Substitutions in a minibinder designed against a gammaproteobacterial glutaredoxin

The starting design is a helical minibinder of 72 residues that rests its first and third helices against a glutaredoxin from Gammaproteobacteria. All structures and binding outcomes described here are computed, not measured.

Target sequence: MITEPMTMANEETLILYLRNGCGYCHYVQDAIRKLGLTVEERNIWEDPAFEEELMSVTGRRVVPVLRAIDNEGASRWIPESRDIIEYLVSHHSAD

Starting binder sequence: SPLEELAKIVDAIWARIYEVKDTGNKEAYREALRLLDELKRELAKFPADDEDVREYREQVELFEDILNELAS

Backbone model:
């Protein structure tokens, strides 16, 4: 039997803002699949409220953007596909 | 809209590419090639300097590189 080291469970709720036809969004989605993560997707072309939310927080309608919500309801907003992937690997990798 | 239809084709190509990478499925590879041809035909309907579709034209080049690597 292998005793697994204690892995800090990251209890963040993850939301990915994306749109159709977005290549950088697909890079992030691939990383999510490979990490085995559950992430809610918010397509800014399907619901204008999601686009307005991005505009209010980031000042831009640019995707992908990751929103990580901690146990206390505080949000961390991470734009840029490379930065999102680094965040996911660093905080949600199961190793 | 025409731009939304292009975006749907792009999404479908990405889905097939990841299916090929994950499973080696040859039918997914052939479908990716078919969809890329469709994307090129649809893009040809726009002026060469159309800025609304520039992103998609760049993705065609990327898809060609990816699919060429997957063929080897």
């Amino acid at each position: 039997m292998i005793t697994e080291p204690m892995t800090m469970a990251n209890e963040e709720t993850l939301i990915l803002y994306l749109r159709n036809g977005c290549g950088y969004c697909h890079y992030v989605q691939d990383a999510i699949r490979k990490l085995g993560l559950t992430v809610e997707e918010r397509n800014i072309w399907e619901d204008p409220a999601f686009e307005e939310e991005l505009m209010s927080v980031t000042g831009r309608r640019v995707v992908p953007v990751l929103r990580a919500i901690d146990n206390e309801g505080a949000s961390r907003w991470i734009p840029e596909s490379r930065d999102i992937i680094e965040y996911l690997v660093s905080h949600h990798s199961a190793d | 809209s025409p731009l939304e239809e292009l975006a749907k084709i792009v999404d479908a190509i990405w889905a097939r590419i990841y299916e090929v990478k994950d499973t080696g499925n040859k039918e997914a590879y052939r479908e990716a090639l078919r969809l890329l041809d469709e994307l090129k035909r649809e893009l040809a309907k726009f002026p060469a300097d159309d800025e609304d579709v520039r992103e998609y034209r760049e993705q065609v080049e990327l898809f060609e590189d990816i699919l060429n690597e997957l063929a080897s």

Along the binder's first helix, Glu4 lies against target Trp45, Ala7 against target Asn20 and Trp45, and Val10 against target Gly21. Binder Asp11 hydrogen-bonds to the target's Asn20, His26 and Gly21 backbone. Binder Trp14 covers Gly23, His26 and Tyr27 on a target helix, and binder Tyr18 reaches that helix's Asp30 and Arg33. From the third helix, Glu55 forms a salt bridge with target Arg19, Tyr56 touches target Gly21, and Gln59 hydrogen-bonds to that glycine's backbone.

Each step makes substitutions in the template, the best binder so far, and is compared with it.

Consider first tyrosine 56 to glutamine with glutamine 59 to tyrosine, which together worsen predicted binding. Tyr59 keeps the backbone hydrogen bond to target Gly21 and adds contact with Gly23, but Gln56 loses its hold on Gly21. The gain at 59 may not repay the loss of a ring at 56. The template stands.

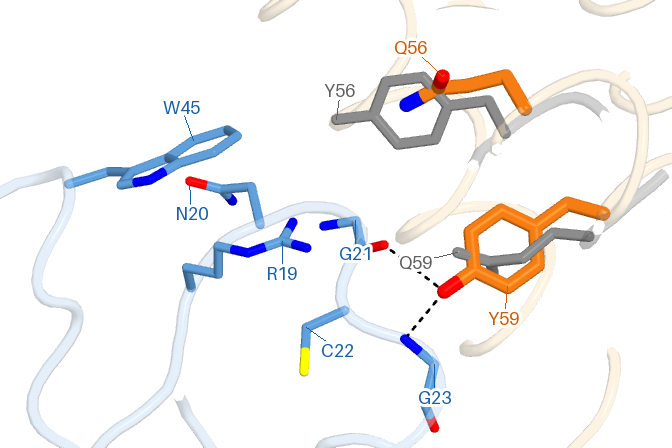
Glutamine 59 to tyrosine and tyrosine 56 to glutamine near target Arg19 to Gly23 and Trp45, with old side chains gray, new ones orange and target residues blue. Throughout, dashed lines are the polar contacts of just the one model drawn; the text goes by what most predictions agree on, which may be fewer bonds.

In step 2, it would seem that glutamate 55 to glutamine leaves predicted affinity far lower. The complex can no longer be modelled reliably. Glutamine is about the size of glutamate but neutral, which suggests that the charge pairing with target Arg19 is what matters. Glu55 stays.

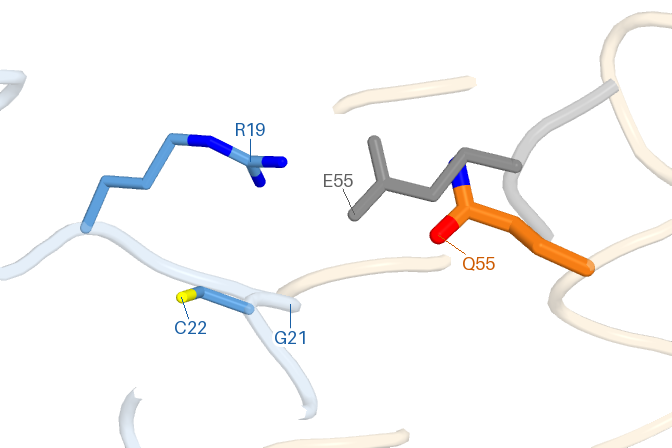
Glutamate 55 to glutamine beside target Arg19, Gly21 and Cys22.

Step 3 combines glutamate 4 to aspartate, aspartate 11 to glycine and tyrosine 18 to aspartate: a large predicted regression from the template. No dependable binding mode emerges. Gly11 has no side chain to hydrogen-bond with target Asn20 and His26, Asp18 would bring like charge toward target Asp30, and Asp4 has less reach toward target Trp45. Any of these could contribute, and none is kept.

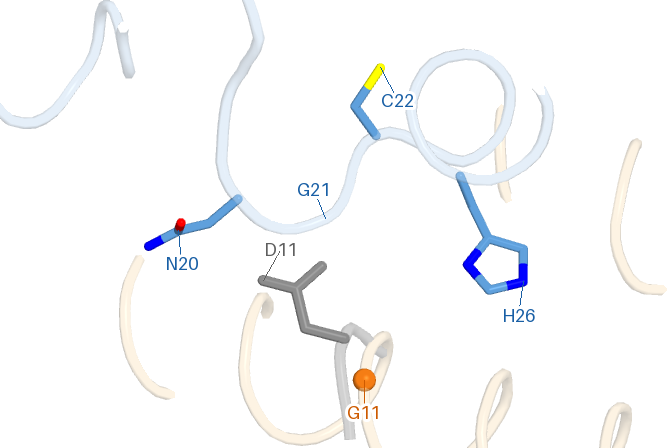
Aspartate 11 to glycine near target Asn20, Gly21, Cys22 and His26.

Consider next leucine 3 to isoleucine, valine 10 to threonine and tyrosine 56 to phenylalanine, which jointly improve predicted binding. Ile3 grazes target Trp45, where leucine made no lasting contact. Thr10 meets target Gly21 as valine did, and Phe56 keeps a ring there, though touching only lightly. These small shifts do not show which substitution helps. All three enter the template.

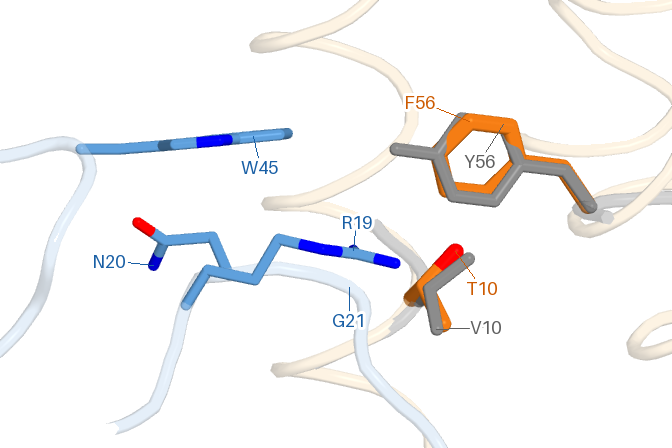
Tyrosine 56 to phenylalanine and valine 10 to threonine near target Arg19, Asn20, Gly21 and Trp45.

In step 5, alanine 7 to glutamine, tyrosine 18 to glycine and glutamine 59 to aspartate appear to leave predicted affinity much lower. The binder's placement becomes uncertain. Gln7 adds bulk against target Asn20 and Trp45, Gly18 removes the ring beside target Asp30, and Asp59 cannot donate a side-chain hydrogen bond to the target's Gly21 backbone. Their effects cannot be separated here, and the set is discarded.

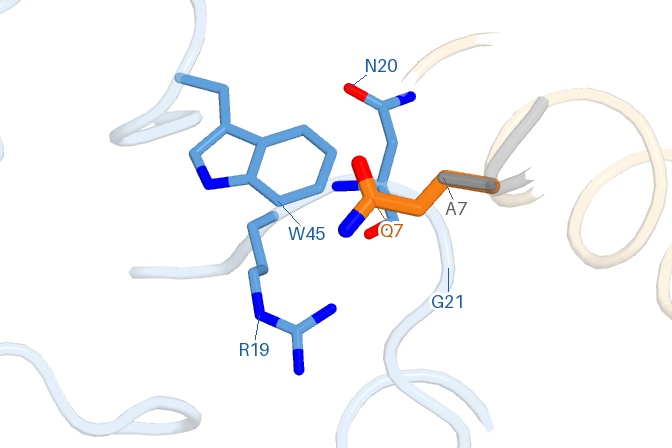
Alanine 7 to glutamine, overlaid on the template's pose, near target Arg19, Asn20, Gly21 and Trp45.

Step 6 pairs tyrosine 18 to histidine with glutamate 55 to alanine: a steep predicted decline from the template. Again the model gives no trustworthy complex. His18 offers target Asp30 a smaller ring, while Ala55 cannot pair with target Arg19. Given step 2, the missing charge could be enough to explain the result. Neither is retained.

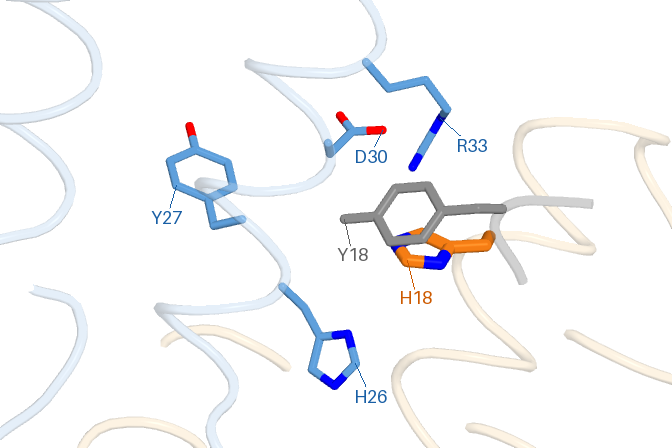
Tyrosine 18 to histidine near target His26, Tyr27, Asp30 and Arg33.

Consider tyrosine 18 to leucine alone, which sharply worsens predicted binding in step 7. Tyrosine rested on target Asp30, whereas leucine finds no stable partner, and binder Trp14 also loses target Gly23. A branched aliphatic side chain seems a poor replacement for a flat ring on this polar patch. Tyr18 stays.

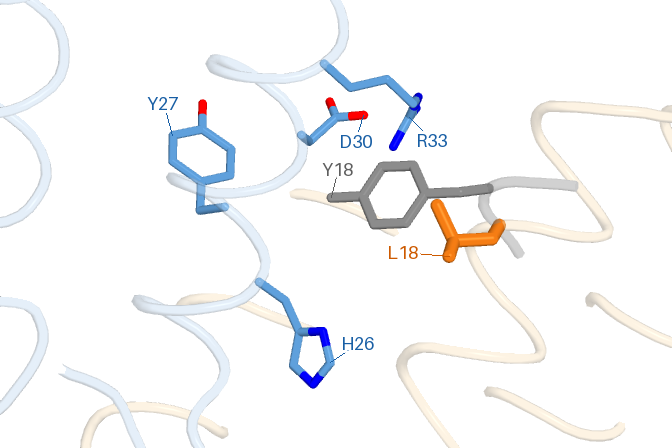
Tyrosine 18 to leucine near target His26, Tyr27, Asp30 and Arg33.

In step 8, it would seem that leucine 6 to isoleucine leaves predicted affinity higher. Neither side chain engages the target consistently, and binder Thr10 actually loses its contact with target Gly21. The contacts do not explain the gain, which may reflect packing within the binder. Ile6 joins the template.

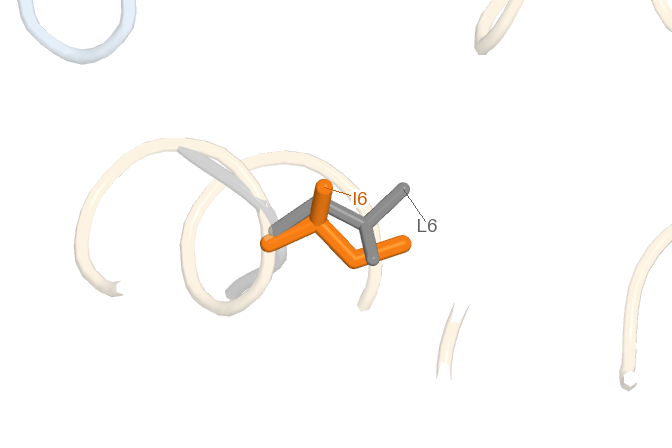
Leucine 6 to isoleucine, with no target residue near enough to be drawn.

Step 9 repeats tyrosine 18 to leucine in the updated design: a large predicted regression from the template. This time leucine does touch target Asp30, as tyrosine does. Merely reaching that residue therefore appears insufficient, and the shape or polarity of the ring probably matters. The template is unchanged.

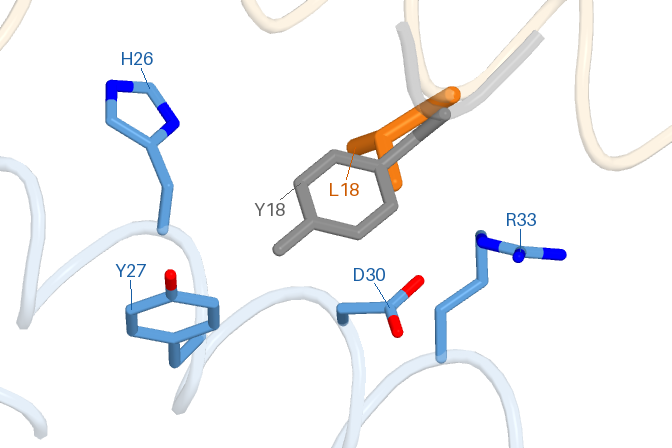
Tyrosine 18 to leucine in the Ile6 design, near target His26, Tyr27, Asp30 and Arg33.

Consider glutamate 4 to arginine, which in step 10 tends to leave predicted binding alone. Arginine lies against target Trp45, as glutamate does, and adds a hydrogen bond to its backbone. The site seems to accept either charge, and the extra bond brings no evident benefit. Glu4 remains in the template.

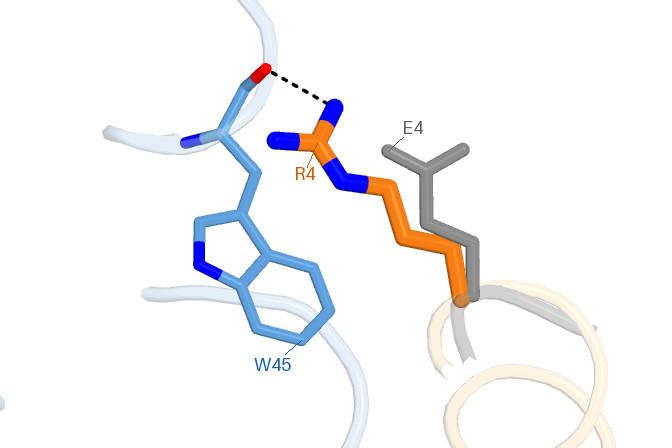
Glutamate 4 to arginine beside target Trp45.

In step 11, tyrosine 18 to phenylalanine, glutamate 55 to aspartate and phenylalanine 56 to asparagine appear to leave predicted affinity far lower. Phe18 extends its contact from target Asp30 to His26 and Tyr27, and binder Asp22 gains a salt bridge with target Lys34. However, Asp55 loses target Arg19, perhaps because it is too short, and Asn56 loses target Gly21. These third-helix losses are the likelier cause, though not isolated. All three substitutions are dropped.

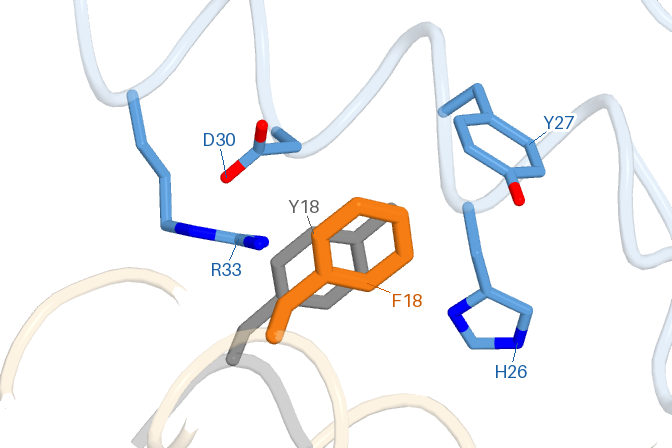
Tyrosine 18 to phenylalanine near target His26, Tyr27, Asp30 and Arg33.

Step 12 joins glutamate 4 to arginine with alanine 15 to proline: a predicted improvement on the template. Arg4 again lies on target Trp45 and bonds to its backbone, while position 15 makes no sustained target contact before or after. Binder Asp22 gains the salt bridge to target Lys34, and binder Trp14 loses target Tyr27. Since Arg4 alone made little difference, the gain seems to need Pro15, alone or with arginine. Proline usually disturbs a helix and may reposition this one. Both are carried forward.

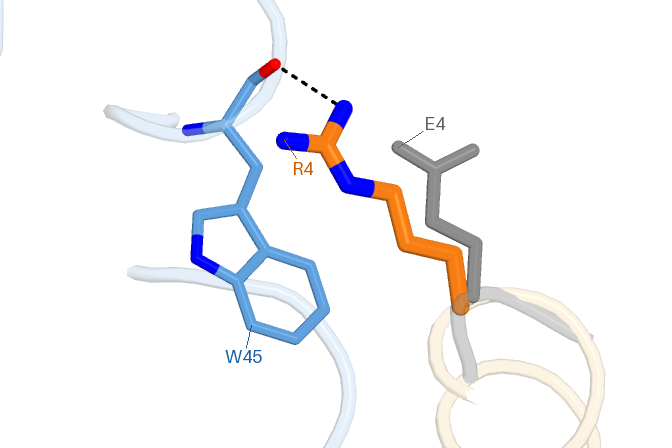
Glutamate 4 to arginine in the Pro15 variant, beside target Trp45.

Consider alanine 7 to glutamine by itself, which greatly worsens predicted binding in step 13. No convincing bound arrangement remains. Alanine fits against target Asn20 and Trp45, and the space probably cannot take a longer side chain. This substitution may also have been sufficient for the decline in step 5. Ala7 stays.

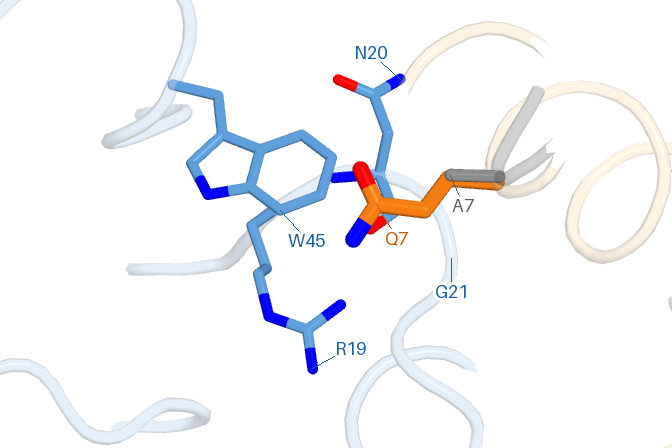
Alanine 7 to glutamine, superposed on the template's pose, near target Arg19, Asn20, Gly21 and Trp45.

In step 14, it would seem that tryptophan 14 to tyrosine leaves predicted affinity about where it was. Both rings cover target Gly23 and His26, so a smaller aromatic face apparently serves over the surface that glycine leaves open. The template keeps Trp14.

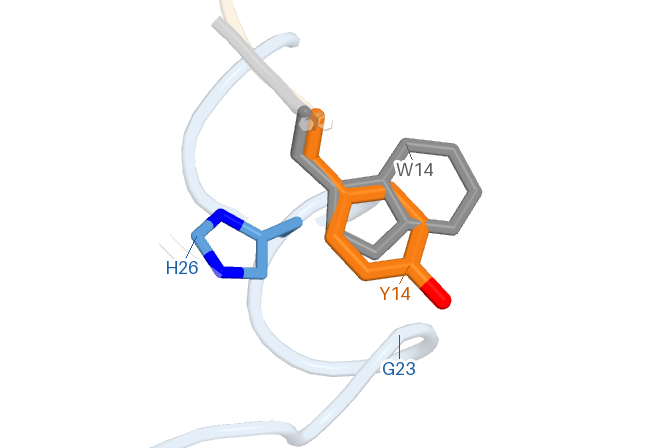
Tryptophan 14 to tyrosine against target Gly23 and His26.

Step 15 combines arginine 4 to leucine, tyrosine 18 to histidine and aspartate 22 to glutamine: essentially no predicted change from the template. Leu4 gives up the backbone bond to target Trp45 but touches both it and Asn20. His18 stays on target Asp30 while trading His26 for Tyr27, which binder Trp14 also regains. Gln22 loses the salt bridge to target Lys34, but removes a like charge near Asp30 and hydrogen-bonds to Arg33. Gains and losses may cancel, and the tolerance of His18 here points further to Ala55 in step 6. The template stands.

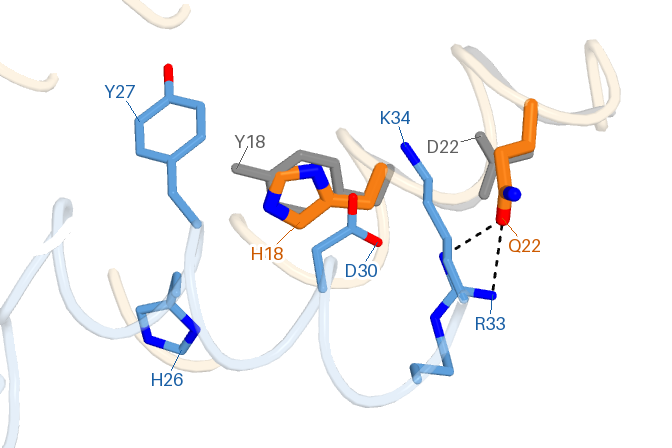
Tyrosine 18 to histidine and aspartate 22 to glutamine near target His26, Tyr27, Asp30, Arg33 and Lys34.

Consider aspartate 11 to threonine with glutamate 55 to tryptophan, which severely worsen predicted binding in step 16. The binder has no well-defined position on the target. The pair removes the carboxylate that bonded to target Asn20, Gly21 and His26 and the one paired with target Arg19. Neutralizing position 55 was already damaging, so the share due to Thr11 is unknown. Neither is kept.

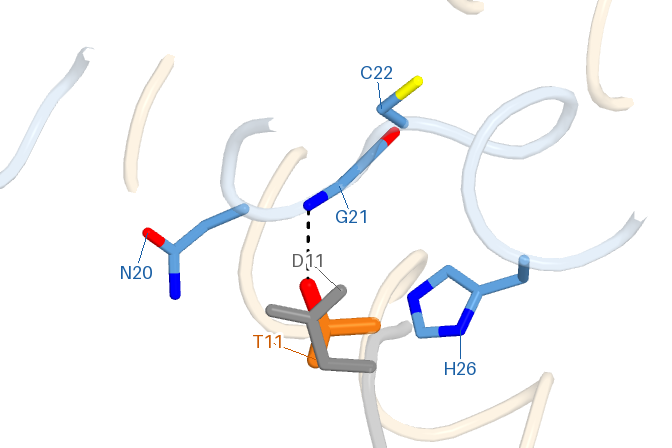
Aspartate 11 to threonine near target Asn20, Gly21, Cys22 and His26.

In step 17, aspartate 11 to asparagine and aspartate 22 to glutamine appear to leave predicted affinity far lower. The modelled complex is again unreliable. Gln22, which forgoes the bridge to target Lys34, was tolerated alongside other substitutions in step 15, so suspicion falls on Asn11. It keeps aspartate's shape but loses the charge and swaps an acceptor for a donor, which probably upsets the bonds to target Asn20, Gly21 and His26. The template is retained.

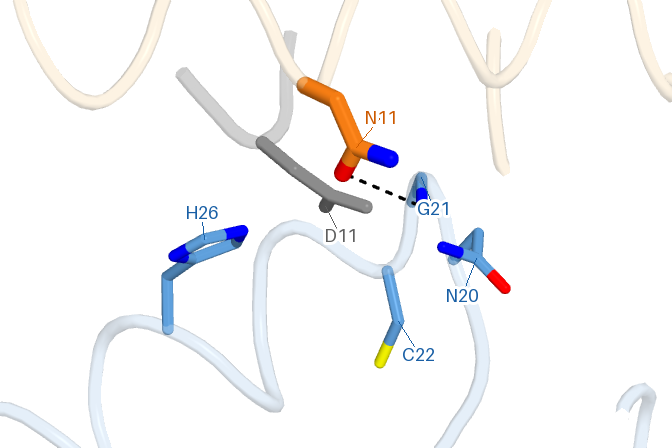
Aspartate 11 to asparagine near target Asn20, Gly21, Cys22 and His26.

The best design overall comes from step 12 and differs from the start by Ile3, Arg4, Ile6, Thr10, Pro15 and Phe56. Its interface is modelled with confidence, and it is predicted to bind far better than the starting design.

Final binder sequence: SPIREIAKITDAIWPRIYEVKDTGNKEAYREALRLLDELKRELAKFPADDEDVREFREQVELFEDILNELAS

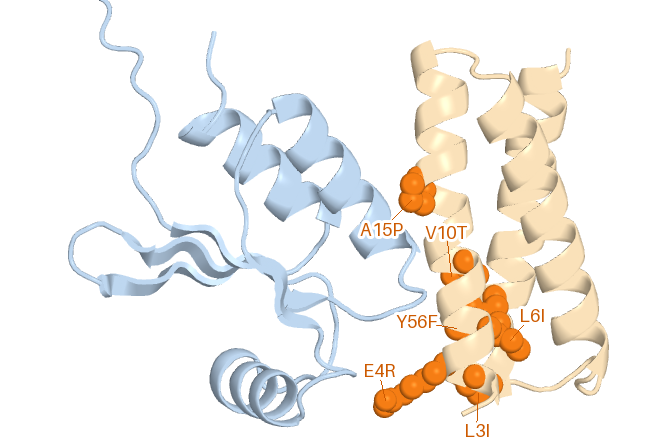
The final complex, with the target pale blue, the binder pale orange and side chains that differ from the start shown as orange spheres.

The predictions favor a binder that grips the target's Arg19 to Gly21 loop with two acidic side chains: glutamate at 55 for Arg19, and aspartate at 11 for Asn20, Gly21 and nearby His26. The case for Glu55 is direct, whereas Asp11 was only replaced in combinations. They also favor a small residue at 7 against target Asn20 and Trp45, tryptophan or tyrosine at 14 over target Gly23 and His26, and a ring at 18 beside target Asp30, with tyrosine best supported. Less certainly, they favor an aromatic residue at 56 and glutamine at 59 around target Gly21.

Binder positions 4 and 22 appear more permissive, and modelled gains can come from positions without direct contact, as with Ile6 and probably Pro15. The predictions argue against neutralizing either central acid, shortening Glu55, crowding position 7, or replacing the ring at 18 with leucine.